# Exploring swaps in a nanobody against a zinc ribbon protein

The target was a TFIIB-type zinc ribbon-containing protein from *Alkalicoccus daliensis*. The nanobody's site on it was a mostly helical surface mixing hydrophobic and charged side chains.

Target sequence: MMSERLLEAAFSRQESATCPYCGGVLQHRYVEYYCTYCSMQLQTFDTHRNGERIPPPKVRTVLGVHLNKSTPELMKFSTFELLQLLKLAREEQEETHHLLHTITKLQKATGEEILRREEQISNNVYEKITRKVYAIETLLQQRLDFIPRKITEDALFRYEEKLSDTKKRYI

Starting nanobody: QVQLVESGGGLVQPGRSLRLSCAASGYVFGGFRRAWYRQAPGKQRELVASISRKGNADYADSVKGRFTISRDNGKNTVYLQMNSLKPEDTAVYYCNVGLGDYWGQGTQVTVSS

In silico complex, binder last:
């Protein structure tokens, strides 16, 4: 592996890796790059030079089924996409928790064997979505240095407005 | 111990409609996000539509405006209304519950003149 000093020398201040979205100079983080302006982690192949920017992307739609994606696949999502996904994941987790609570109460009240199986299924689904919530929160912690406690539609709207700012384009 | 059963598939002409149903047994399946996926020969399984417990629906771009997902939580059943069918909609359609852990056996939809 090339030493980090050799890579740093190749990326002098005038030739430093730049963000393809905002054109800003990137921070080198371990084996990858980080754009503090866009709050994104970038692979080496995704970086640009001399501040060149890709065309502005359209607003991306995040779907509930994206919760099925693996952590490596989720690492490719933008910060905005991860915020949207975390909101959906927390909603799914809450709904699943309420369902599990209801089934548990019915099982305790009736003792029916079929409800024991339904409790097991509900618990497995709750555990899976809970692990997914943790994975998304971990990615956001790495990008933002905090985990939002609450993600509202208004907060997402304001974040999206920042992405459309002429001085700054997050993706 | 059958959990998810699809029905309503068949052979239809382009431009026609079909309605798929997926009945689920047990209380737990009525409380989860439901989805339809499809798999054409030689292709990977792809999302068609999903619907949350509260009825919020999402669609793949290829079916938006033509397909409608709905659910009847009282019957533990999810539906896919497929209008304006095209030959490229030909596939085995699978229903799904939750984060992809529970699948039906699939129902064949064939759109051919």
């Amino acid at each position: 592996m090339m030493s980090e000093r050799l890579l740093e020398a190749a990326f002098s201040r005038q030739e430093s890796a730049t963000c393809p979205y905002c054109g800003g100079v990137l921070q080198h983080r371990y084996v990858e790059y980080y754009c503090t302006y866009c709050s994104m982690q970038l692979q080496t192949f995704d970086t640009h030079r001399n501040g060149e920017r890709i065309p502005p992307p359209k607003v991306r739609t995040v779907l509930g089924v994206h919760l099925n994606k693996s952590t490596p696949e989720l690492m490719k999502f933008s910060t905005f996409e991860l915020l949207q996904l975390l909101k959906l994941a927390r909603e799914e987790q809450e709904e699943t928790h309420h369902l599990l609570h209801t089934i548990t109460k019915l099982q305790k009240a009736t003792g029916e064997e079929i409800l024991r199986r339904e409790e097991q299924i509900s618990n497995n689904v709750y555990e899976k979505i809970t692990r997914k919530v943790y994975a998304i929160e971990t990615l956001l912690q790495q990008r933002l240095d905090f985990i939002p406690r609450k993600i509202t539609e208004d907060a997402l709207f304001r974040y999206e407005e920042k992405l459309s700012d002429t001085k700054k384009r997050y993706i | 111990q059958v959990q998810l059963v699809e029905s309503g598939g068949g052979l239809v002409q382009p431009g026609r409609s079909l309605r798929l149903s997926c009945a689920a047994s047990g209380y737990v399946f009525g409380g989860f996000r439901r989805a339809w996926y499809r798999q054409a020969p030689g292709k990977q399984r792809e999302l068609v539509a999903s619907i949350s417990r509260k009825g919020n629906a999402d669609y793949a771009d290829s079916v938006k405006g033509r397909f409608t997902i709905s659910r009847d939580n009282g019957k533990n059943t999810v539906y896919l209304q497929m209008n304006s069918l095209k030959p490229e909609d030909t596939a085995v359609y699978y229903c799904n519950v939750g984060l992809g852990d529970y699948w039906g056996q699939g129902t064949q939809v064939t759109v051919s003149s």

At the start, binder V28 and F32 in CDR1 covered a hydrophobic patch around target L99, and binder R33 paired with target E92. In CDR2, binder D58 lay against target L63, while in CDR3, binder L99 and D101 met target K128. Both chains had a leucine numbered 99, and every swap below was made in the binder.

All structures and effects on binding described here were predicted by computer, and none was measured.

## 1. V28D and L99M

Together, V28D and L99M were expected to reduce affinity relative to the start. Binder V28 had touched target L99, I103 and E118, so an aspartate there may have been repelled by the glutamate. The candidate could not be placed reliably on the target, leaving its contacts unknown.

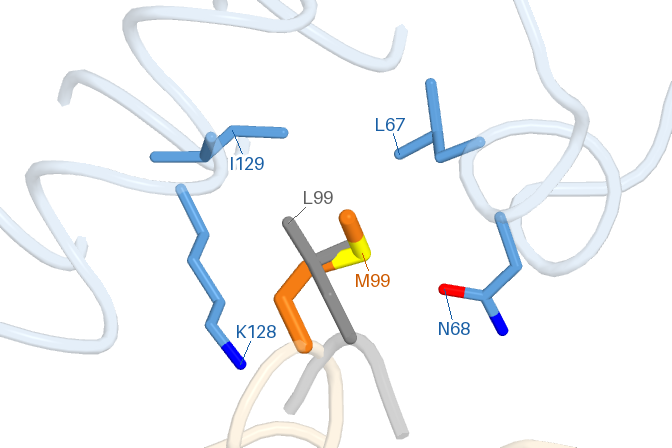
L99M near target L67, K128 and I129, with the old side chain gray, the new one orange and target residues blue. Only one of the repeated predictions is pictured each time, with dashes for its possible hydrogen bonds; the text goes by what most predictions agree on, which may be fewer bonds.

## 2. R53F and L99Q

Pairing R53F with L99Q was also expected to reduce affinity. Binder R53 had only grazed target E95, whereas binder L99 had nestled among target L67, K128 and I129. No dependable complex emerged, but a polar glutamine plausibly suited those greasy surroundings less than leucine.

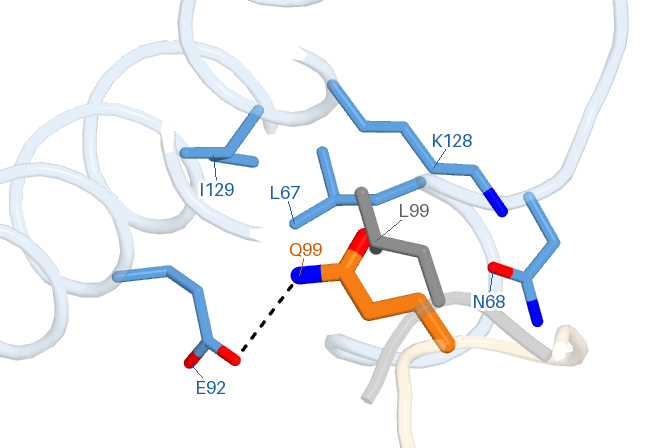
L99Q beside target L67, N68, K128 and I129.

## 3. F32Q and D58M

Reduced affinity was predicted for F32Q with D58M. The ring of binder F32 had rested on target L99, S122 and V125, and binder D58 on target L63. Losing the aromatic surface may have mattered, although the new arrangement was uncertain.

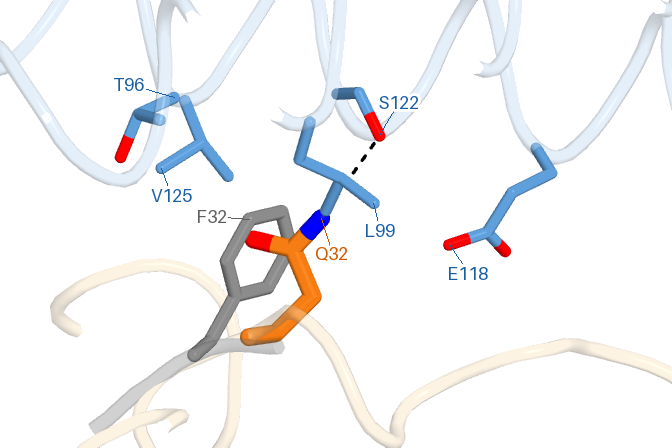
F32Q among target T96, L99, S122 and V125.

## 4. V28Y and G98N

The swaps V28Y and G98N were expected to reduce affinity sharply. Binder G98 had made no stable target contact, and the candidate had no reliable placement. Tyrosine may have crowded target L99 and I103, or CDR3 may have needed glycine's backbone freedom.

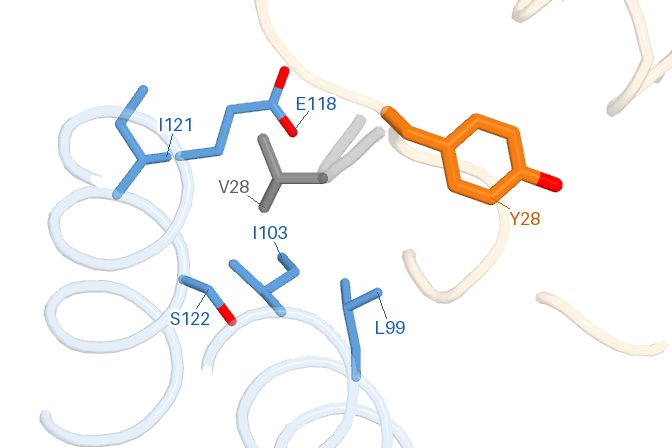
V28Y overlaid on the earlier pose, near target L99, I103 and E118.

## 5. V28N and L99S

With V28N and L99S, a large reduction in affinity was expected. Both replaced hydrophobic contact residues with polar ones, and the binding geometry became unclear. Serine was probably too small and polar to span target L67 and I129 as leucine had.

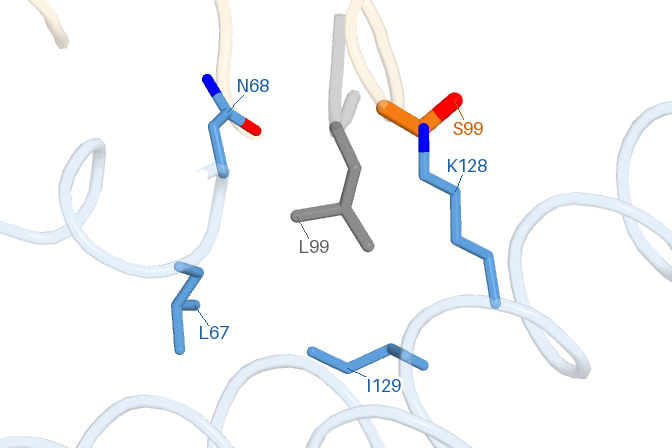
L99S overlaid on the earlier pose, near target L67, K128 and I129.

## 6. G26K and V28Y

Combining G26K with V28Y was expected to reduce affinity, so the start remained the best design so far. Binder G26 had only brushed target E118. No trustworthy structure showed whether lysine reached that carboxylate, and tyrosine may again have been too bulky.

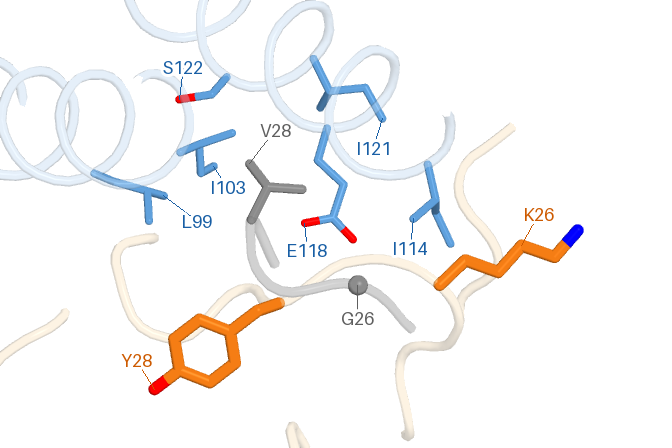
G26K and V28Y overlaid on the earlier pose, near target I103, I114 and E118.

## 7. V28I and D58S

V28I and D58S were expected to enhance affinity greatly, and both were carried forward. Binder I28 touched target I103 and E118, though no longer target L99, and its backbone hydrogen-bonded to that glutamate. Binder S58 kept the contact with target L63 and added target V65, hydrogen-bonding to its backbone. A small neutral hydroxyl likely suited this hydrophobic stretch better than a carboxylate.

The nanobody also shifted. Binder V2, L47 and D101 gained contacts with target R117, N68 and N124, respectively, while binder L99 slipped off target K128. Neither swap could be credited alone.

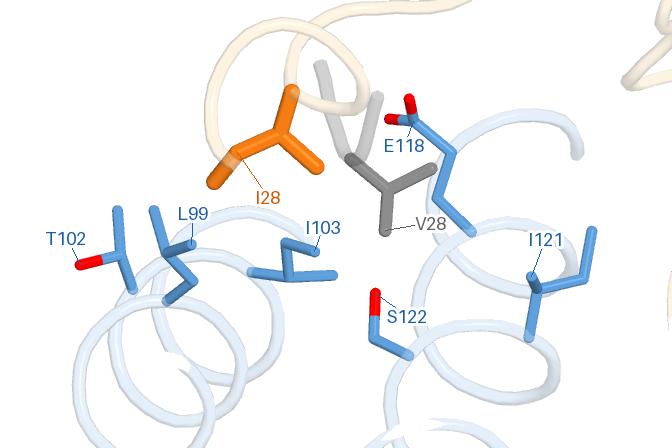
V28I beside target L99, I103 and E118.

## 8. S50T and Y59S

Enhanced affinity was expected from adding S50T and Y59S, making this the best design so far. Where binder S50 had skimmed target V65, threonine sat against target G64 and V65, perhaps filling a gap with its extra methyl group. Binder position 59 stayed peripheral, and binder S58 gained a hydrogen bond to the backbone of target G64.

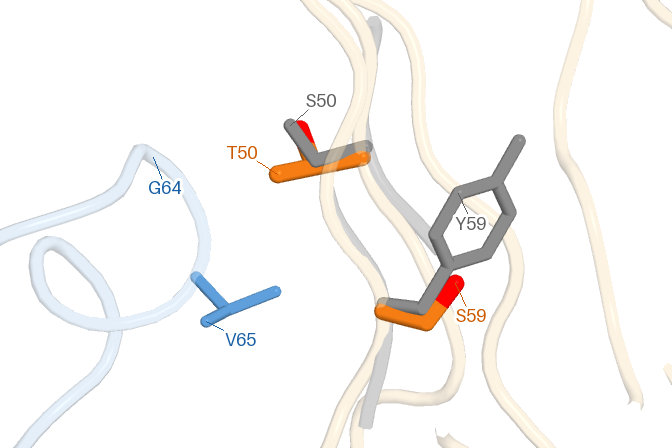
S50T and Y59S beside target G64 and V65.

## 9. I28N and Y102L

I28N with Y102L was expected to leave affinity essentially unchanged, and neither was kept. Binder N28 lost the isoleucine's contacts with target I103 and E118. Binder Y102 had lain on target I121 and N124, whereas leucine scarcely reached the former. Binder Y27 traded contacts with target I114, L115 and E118 for a hydrogen bond to target S122. The contacts did not explain why these losses cost so little.

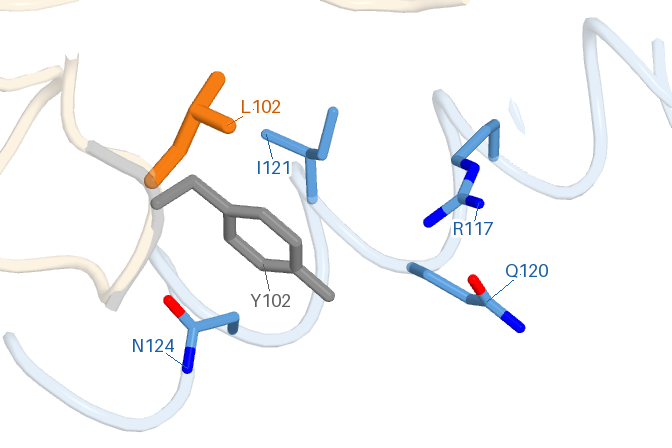
Y102L near target R117, I121 and N124.

## 10. S59G and D101E

The candidate carrying S59G and D101E was expected to enhance affinity and became the best design so far. Binder E101 gave up the aspartate's hydrogen bonds to target N124 but kept the salt bridge to target K128. It also lay along target N124, V125 and K128, plausibly helped by its extra methylene.

Binder G59 remained marginal to the interface, though an indirect contribution was possible. Elsewhere, binder I28 regained target L99, binder F32 reached target T96, and the backbone of binder F29 hydrogen-bonded to target E118.

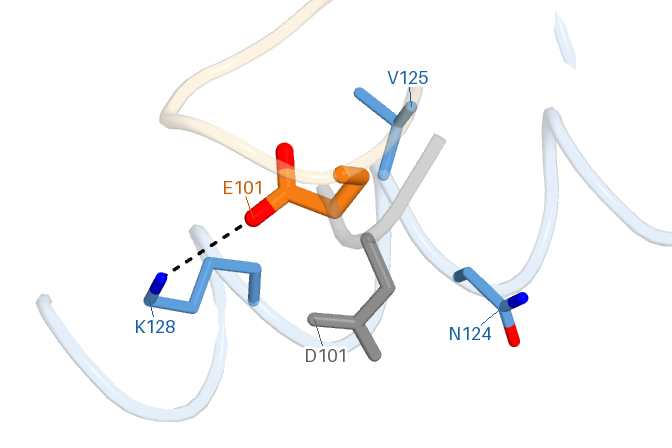
D101E alongside target N124, V125 and K128.

## 11. T50L and E101Y

Introducing T50L and E101Y was expected to reduce affinity markedly. Tyrosine removed the charge that had paired with target K128, while leucine may have overfilled the space by target G64 and V65. Without a credible model of the complex, both explanations stayed tentative.

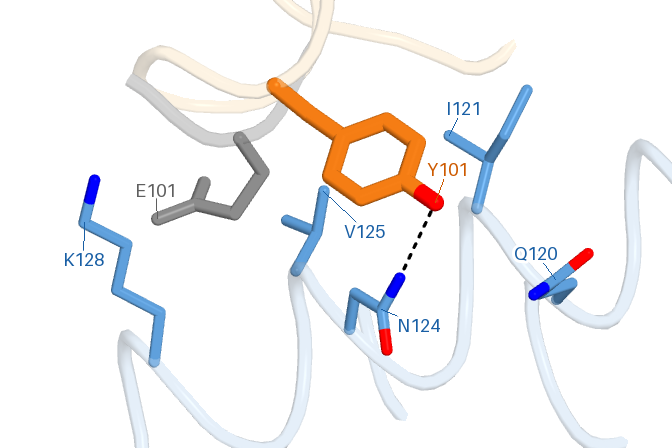
E101Y near target I121, N124, V125 and K128.

## 12. F29I and T50F

A steep reduction in affinity was predicted for F29I plus T50F. Binder F29 had leaned on target E118 and I121, contacts that a branched isoleucine might not reproduce. The new geometry was unresolved, but the result again fitted the idea of limited room at binder position 50.

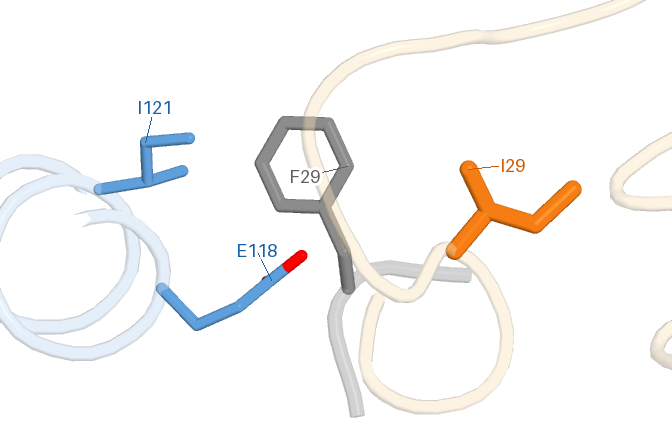
F29I beside target E118 and I121.

## 13. R53K and Y102L

R53K and Y102L were expected to reduce affinity. Binder R53 had by now settled against target L99, whereas lysine merely grazed target E95. Binder L102 hardly met target I121. CDR3 gained hydrogen bonds to target N124 and K128, but binder I28 and F29 lost their backbone bonds to target E118. Since Y102L had also appeared in the neutral candidate 9, suspicion fell on R53K, although the backgrounds differed.

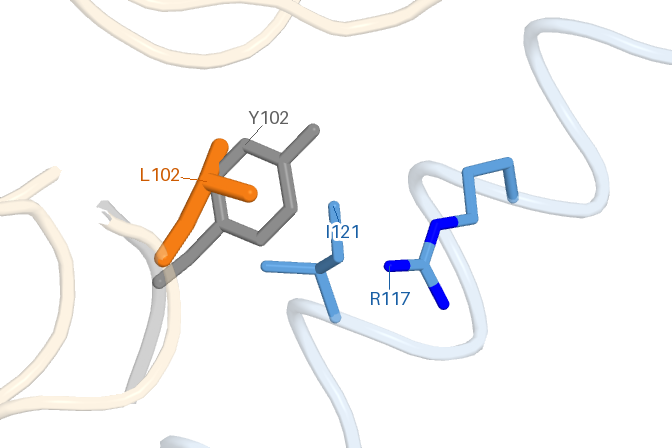
Y102L beside target R117 and I121.

## 14. F32E and R33N

For F32E with R33N, the expectation was greatly reduced affinity. Binder F32 had covered target T96, L99, S122 and V125, and binder R33 had formed a salt bridge with target E92. Neither replacement held a lasting contact, and the nanobody sat differently. Burying a charge in that largely hydrophobic patch would probably have been costly.

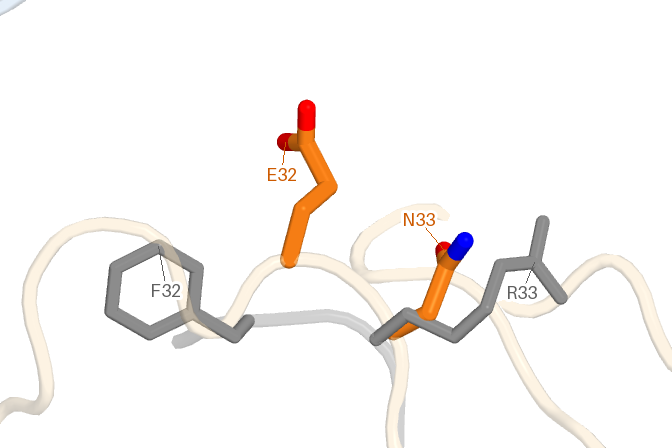
F32E and R33N, with the old binder overlaid on the new pose and no target residue close enough to draw.

## 15. R33V and L99F

Swapping in R33V and L99F was expected to reduce affinity severely. Valine could not pair with target E92. Binder L99 had fitted against target L67, K128 and I129, with a backbone hydrogen bond to the lysine, and a rigid ring may have fitted poorly there. No convincing placement was found.

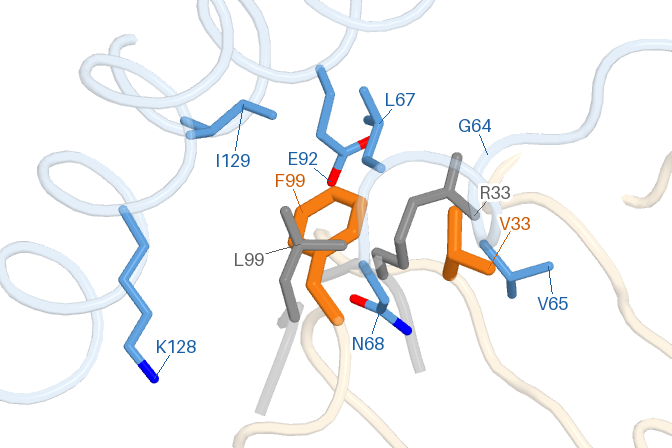
R33V and L99F near target L67, E92, K128 and I129.

## 16. Y27N and G98N

Y27N together with G98N was expected to reduce affinity substantially. Binder N27 hydrogen-bonded to target E118 but lost the tyrosine's contacts with target L106 and L115. Binder N98 bonded to target N68, and binder R53 paired with target E95, while binder I28 and F29 lost their backbone bonds to target E118. The new polar contacts apparently could not make up for the disturbed CDR1.

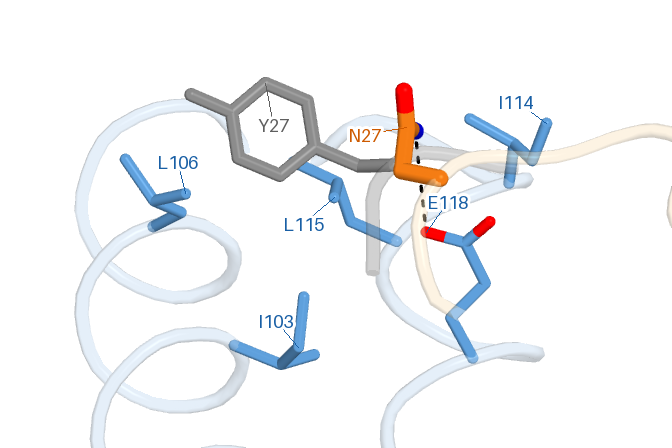
Y27N among target L106, I114, L115 and E118.

## What this target wants from a binder

Candidate 10 was the best overall, with far stronger predicted affinity than the start. It carried V28I, S50T, D58S, Y59G and D101E.

Final nanobody: QVQLVESGGGLVQPGRSLRLSCAASGYIFGGFRRAWYRQAPGKQRELVATISRKGNASGADSVKGRFTISRDNGKNTVYLQMNSLKPEDTAVYYCNVGLGEYWGQGTQVTVSS

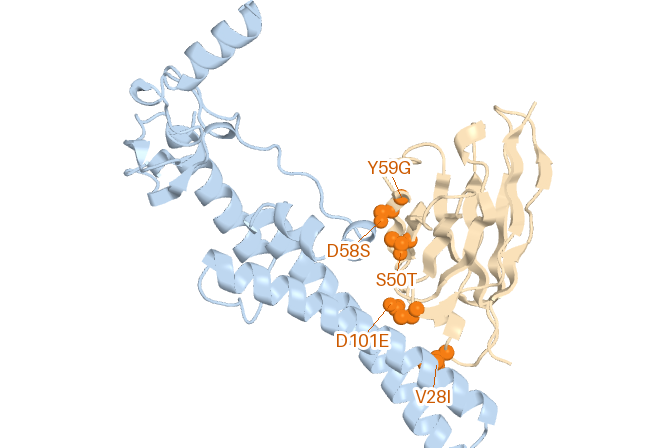
The whole final complex, with the target pale blue, the binder pale orange and side chains differing from the start as orange spheres.

Because swaps came in pairs, preferences at single positions remained inferences. In CDR1, the predictions favored aromatic rings at binder positions 27, 29 and 32 against the target's hydrophobic helical surface, backbone hydrogen bonds to target E118, and binder R33 opposite target E92. Isoleucine suited binder position 28, although asparagine was tolerated in one pairing.

In CDR2, they favored small hydroxyl-bearing residues at binder positions 50 and 58 against target L63 to V65, with arginine retained at binder position 53. In CDR3, they favored binder L99 against target L67 and I129, and binder E101 paired with target K128.

The predictions disfavored candidates with bulky residues at binder position 50, tyrosine or aspartate at 28, asparagine at 98, polar residues at 27 or 32, or any tested replacement at 99. They also argued against giving up the salt bridges to target E92 and K128.